Biochemist: The target is thioredoxin-dependent peroxiredoxin from Gordonia sp.

Target sequence: MLKTGDTAPDFTLPDQDGNPVTLSSVLAEGPAVLFFYPAALTPGCTKEACHFRDIVGEFTAAGARVLGISADDVTKQKTFDKTFSLGYPLLSDADKSVARQYGVSRRIGILPNQRATFAIGADGVIVAAVHSEINMNVHADAALKALAKS

Starting binder: SLKEELLEELEELSKYLAQYIKVLKVNQKWWAWMIKEHKKKRKATKDKEEIEEHSEAIIVYAKDIKESEKAIIKAKALRRKVRALIAKLKQ

Backbone model:
């Protein structure tokens, strides 16, 4: 799993509307938070994603964008966004290639990705890496704290 | 030793798979409940966009239930293999 000080791998993935999102283009506008969740439309992932939504204004005040990412397809990400009014990009990494680059995939391919969050400075350097399968609020809270200091 | 390290990894995987199966079953109950709620909301509205959105959500949740059943079968089969390996290594 990538850690603080590592360079965030670049990627292009479709969001819930099918539009391409490229990390380096996002970072050209400011820092980003990239949170990996195991599966959209599940109780734990919903709690985590809703907490990011509830404090998204604090990320915006820090100049940062929030990006969710999972192996779910574009349609399921769209349903997730609409059902819970998430309002930020939800990226579809269907082949888990980006999850592997960030070290959040599991070796056994039938298993879901790990729950991890990366706060990424505008220079592409990871300033916080959070891994918790149980504490749904720590992901957004720790990422925001790290970005407020950069 | 390598044998002790492998046993620890296999035990951790076995525990993870047991918990993963439990989470999938909890998700199925939650999806079934969400289907019921979307059906209620769909019946209560005349707005064509809202009706379509509820119908699409119901389709997605129903697909999730089917796919999770496949995942449970695969996870159980994998856990049986992992536990058999643990038993061999402990002999």

Structural biologist: Every structure and effect here is predicted, with no measured binding data behind it.

Biochemist: The first variant of the binder is W31V+H38Y+K74L. What do the old residues touch?

Structural biologist: W31, in helix 1, hydrogen-bonds to the backbone of target L41, while H38 and K74 only graze target T83 and I110. The variant ranks worse than the starting design, which remains our template. It cannot be placed reliably on the target. Valine's inability to make that hydrogen bond may matter, but three mutations share the blame.

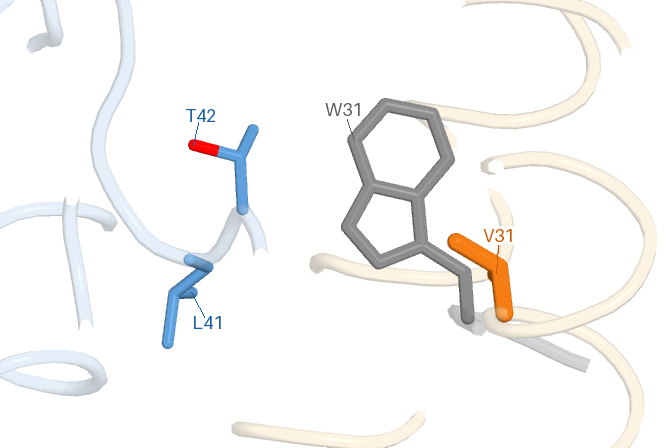
W31V near target L41 and T42, laid onto the earlier design's pose, with the old side chain gray, the new one orange and target residues blue. The close-ups each come from a single predicted structure, whose polar contacts are dashed; the discussion ignores those that don't recur across predictions.

Biochemist: What about A57L, in helix 2?

Structural biologist: A57 hardly reaches target T79. Predicted binding is much stronger, and this becomes the template. Leucine rests against target T83, probably filling space that alanine leaves empty. Binder N27 also gains contact with target P43, while binder E53 stops nestling against target K82.

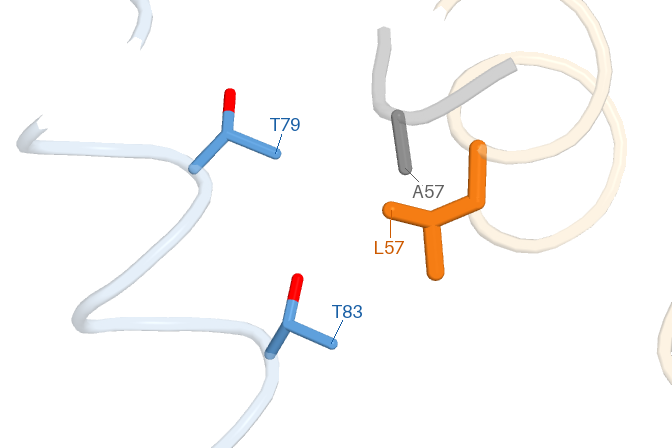
A57L with target T79 and T83.

Biochemist: And L78K?

Structural biologist: L78, in helix 2, lies against target I108. Computed binding goes down sharply, and no dependable pose emerges. A positive charge may be unwelcome beside that hydrophobic residue, or leucine may help hold the binder's helices together.

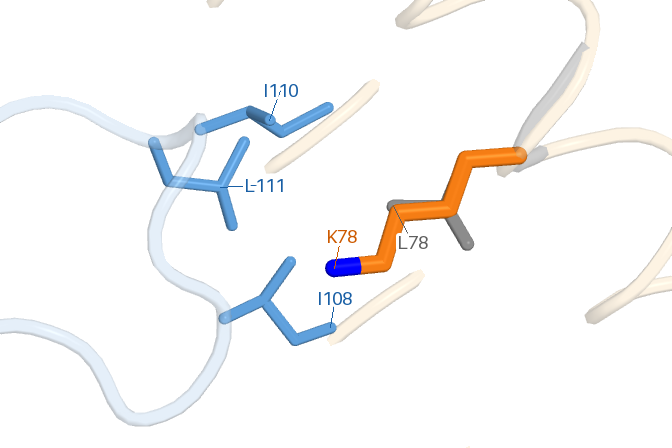
L78K laid onto the earlier design's pose, with target I108, I110 and L111.

Biochemist: How does L57M compare with the template?

Structural biologist: It replaces the leucine touching target T83, and it ranks far worse. Methionine meets target T79 instead. Both side chains are hydrophobic, so leucine's branched shape seems to fit this site better than a flexible, unbranched chain.

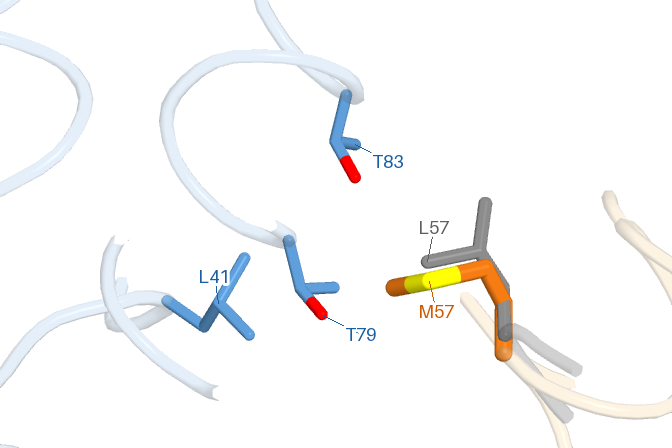
L57M with target L41, T79 and T83.

Biochemist: Next is Y16V+W30M+Y61L.

Structural biologist: Y16, in helix 1, hydrogen-bonds to target R106 and leans on both it and L111. W30 sits against target L41, T42, P43 and F84, while Y61 brushes target L41, T83 and F84. The combination is predicted to be highly damaging, and its position on the target is uncertain. I suspect the loss of W30's broad ring, though nothing isolates it.

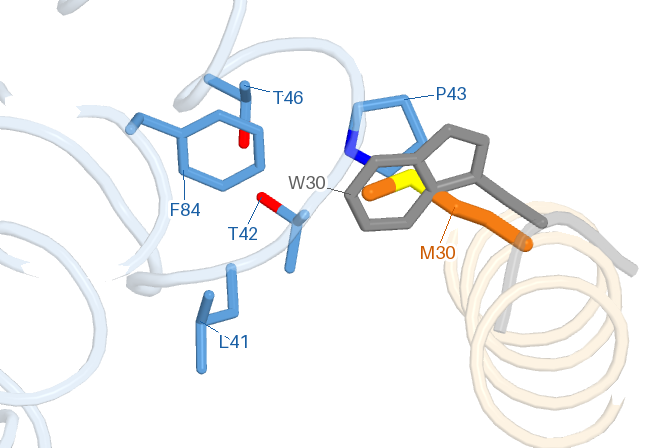
W30M with target L41, T42, P43, T46 and F84.

Biochemist: What happens with Y16F+D64N+L78Y?

Structural biologist: Besides Y16's contacts with target R106 and L111, and L78's with target I108, this involves D64's salt bridge to target K76. Predicted binding is weaker. F16 keeps the packing without the hydrogen bond, and neutral N64 only skims target L41 and K76. Y78 reaches target I108 and I110, but binder W30 loses target L41. The missing polar interactions plausibly outweigh the added contact.

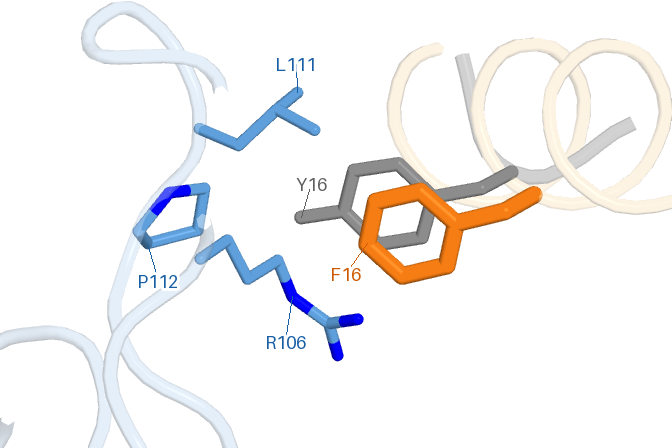
Y16F with target R106, L111 and P112.

Biochemist: Take E53D+E56H+Y61F, all in helix 2.

Structural biologist: E53 forms a salt bridge with target K82, E56 has no lasting target partner, and Y61 lightly touches target L41, T83 and F84. This is predicted to boost binding and becomes the template. D53 keeps the bridge, H56 hydrogen-bonds to target T79, and F61 settles against target L41. Either new interaction could help, but their contributions cannot be separated.

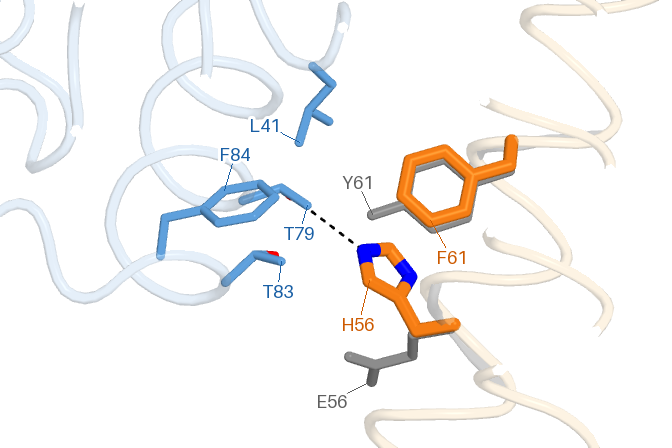
Y61F and E56H with target L41, T79, T83 and F84.

Biochemist: How about E9R+N27A, in helix 1?

Structural biologist: E9 sits at the edge of target R107, and N27 lies against target T42 and P43. Computed binding falls steeply. R9 finds no stable partner, and A27 retains only target P43. Repulsion between the arginines, the lost threonine contact, or both could be responsible.

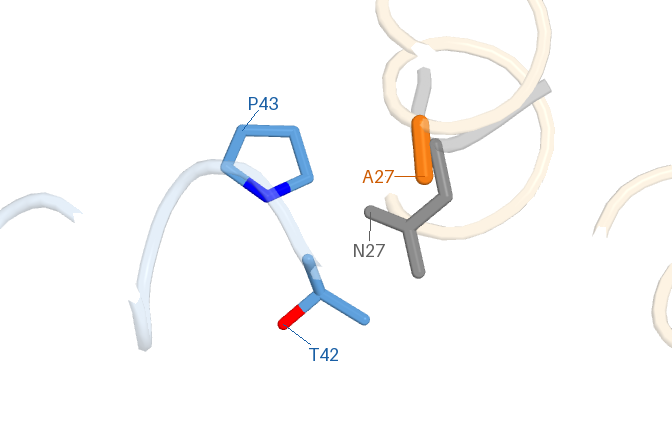
N27A with target T42 and P43.

Biochemist: What does F61V do?

Structural biologist: It removes the ring lying against target L41. The mutation is predicted to be tolerated, with about the same ranking, so the template keeps F61. Valine makes no persistent target contact, but binder L57 now reaches target L41 and binder H56 presses against target T79. Those neighbors may compensate.

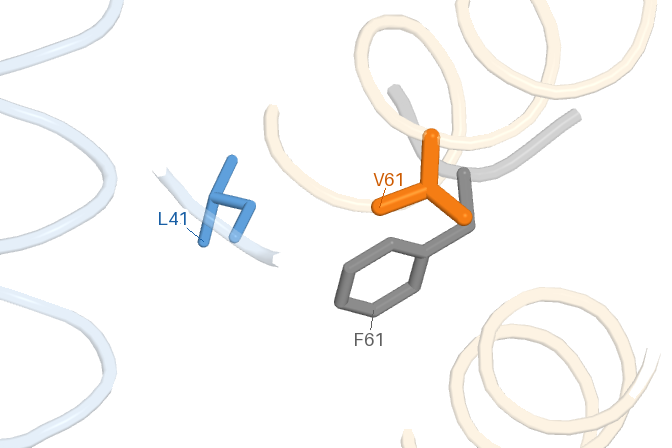
F61V with target L41.

Biochemist: Then comes Y16E+Y20H.

Structural biologist: Y16 has its hydrogen bond to target R106 and its packing with R106 and L111. Y20, a helical turn along, covers target L111 and P112. The variant ranks better and is the new template. E16 forms salt bridges with target R106 and R107 while still touching L111. H20 keeps the tyrosine's contacts and hydrogen-bonds to the backbone of target I110. Binder L78 loses contact with target I108, but pairing a carboxylate with two arginines likely more than compensates.

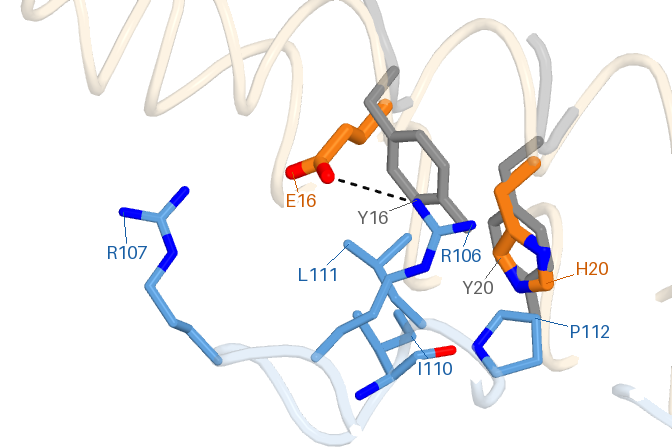
Y16E and Y20H with target R106, R107, I110, L111 and P112.

Biochemist: And N27D+K74H?

Structural biologist: N27 contacts target T42 and P43, while K74, in helix 2, just grazes target I110. Predicted binding is essentially unchanged, and the template stands. Both replacements keep those contacts. Aspartate is close to asparagine in shape, which may count for more than charge at position 27.

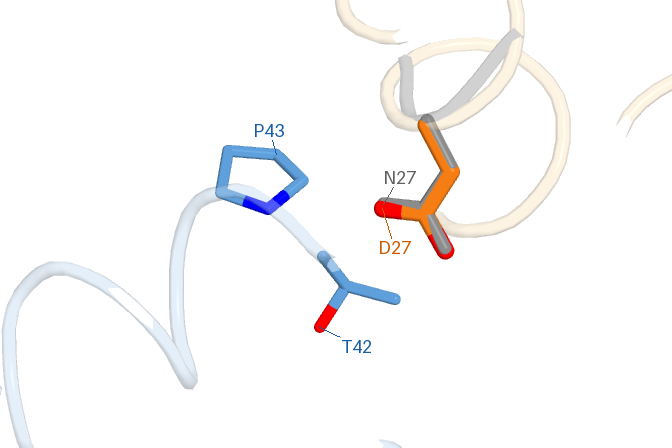
N27D with target T42 and P43.

Biochemist: Where does E16A+H20S land?

Structural biologist: E16 bridges target R106 and R107 and touches L111, while H20 bonds to the backbone of target I110 and covers L111 and P112. The pair is predicted to diminish binding. The salt bridges and hydrogen bond vanish, leaving faint contacts with target R106, L111 and P112. These short side chains probably cannot reach the loop well.

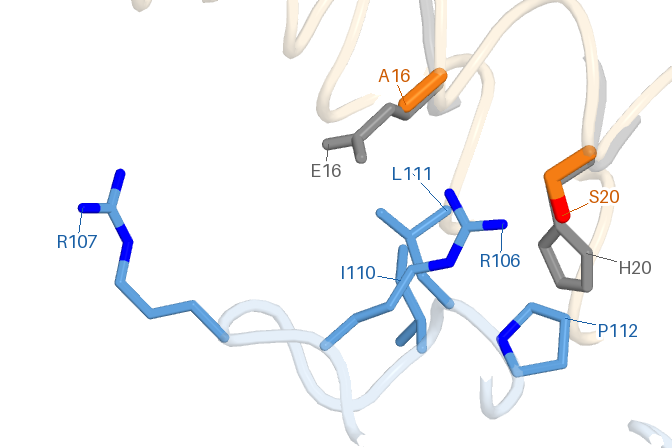
H20S and E16A with target R106, R107, I110, L111 and P112.

Biochemist: What about L13F+W30A?

Structural biologist: In helix 1, L13 rests on target I108, and W30 now spans target L41, T42, P43, T46 and F84. Predicted binding is far weaker. F13 keeps target I108 and adds L111, whereas A30 holds only target P43. Losing the tryptophan's wide surface is the likelier cause, although the phenylalanine could contribute.

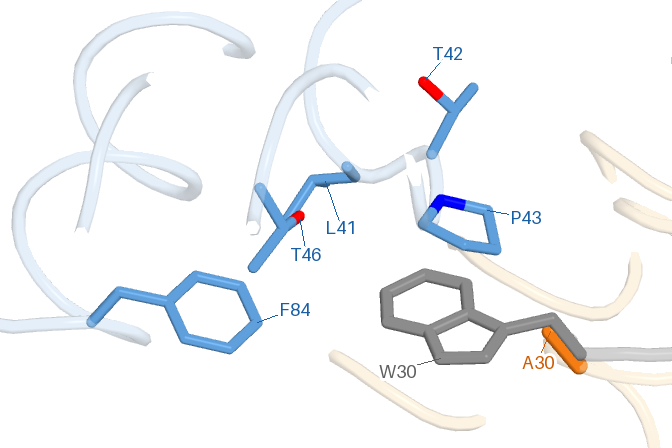
W30A with target L41, T42, P43, T46 and F84.

Biochemist: And H20Y, which restores the starting residue?

Structural biologist: H20 has that hydrogen bond to the backbone of target I110 and lies over L111 and P112. Computed binding holds about level, so histidine stays. Tyrosine now makes the same contacts, including the hydrogen bond. Since either ring serves, the earlier gain from Y16E+Y20H probably comes mainly from Y16E.

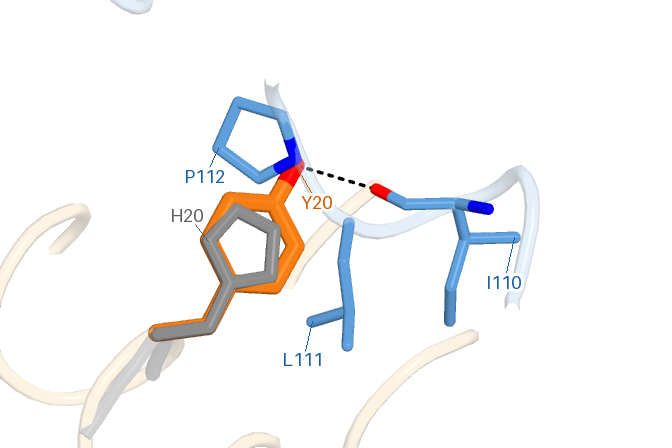
H20Y with target I110, L111 and P112.

Biochemist: How does M34I+L57R fare?

Structural biologist: M34, in helix 1, has only a glancing contact with target F84, and L57 sits against target T83. The variant ranks much worse. I34 has no consistent target contact. R57 hydrogen-bonds to target T83, but binder D53 loses its bridge to target K82 and binder H56 its bond to target T79. The long, charged arginine may disrupt its neighbors, though M34I could also play a part.

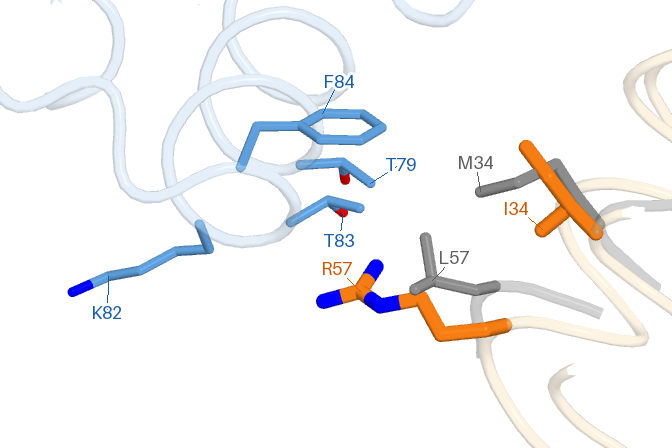
L57R and M34I with target T79, K82, T83 and F84.

Biochemist: Which design is best overall?

Structural biologist: The template carrying Y16E+Y20H+E53D+E56H+L57 from A57L, together with Y61F. It ranks far better than the starting design, and its interface is predicted with confidence.

Final binder: SLKEELLEELEELSKELAQHIKVLKVNQKWWAWMIKEHKKKRKATKDKEEIEDHSHLIIVFAKDIKESEKAIIKAKALRRKVRALIAKLKQ

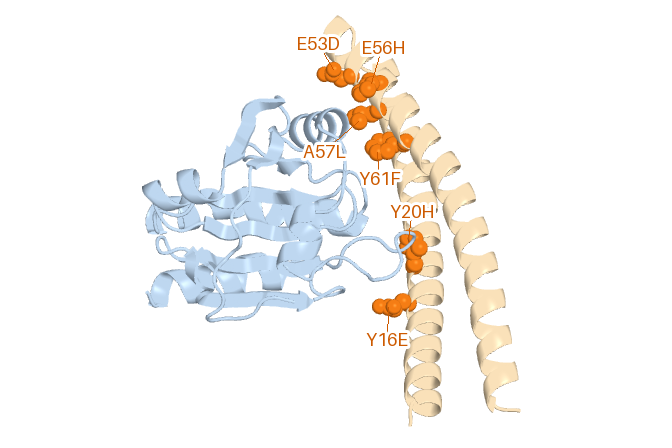
The whole final complex, with the target pale blue, the binder pale orange and side chains that differ from the start as orange spheres.

Biochemist: So what does this target want from a binder?

Structural biologist: Along binder helix 1, the predictions favor acidic residues facing target R106 and R107: E16 above all, with E9 also bridging to R107 in the final model. Hydrophobic L13 and L17 meet target I108 and L111, and position 20 takes histidine or tyrosine beside the backbone of target I110. Further along, the favored designs keep W30 spread over target L41, T42, P43, T46 and F84, W31 bonded to the backbone of target L41, and asparagine or aspartate at 27.

On helix 2, they favor leucine at 57 against target T83, the clearest single gain. Around it, D53 and D64 pair with target K82 and K76, and H56 hydrogen-bonds to target T79. Position 61 accepts phenylalanine or valine.

The clearest things to avoid are methionine at 57 and lysine at 78, each predicted to be very damaging alone. On the less certain evidence of combined mutations, the predictions also disfavor arginine at 9 or 57, neutralizing D64, shrinking either tryptophan, and very short side chains at 16, 20 or 27.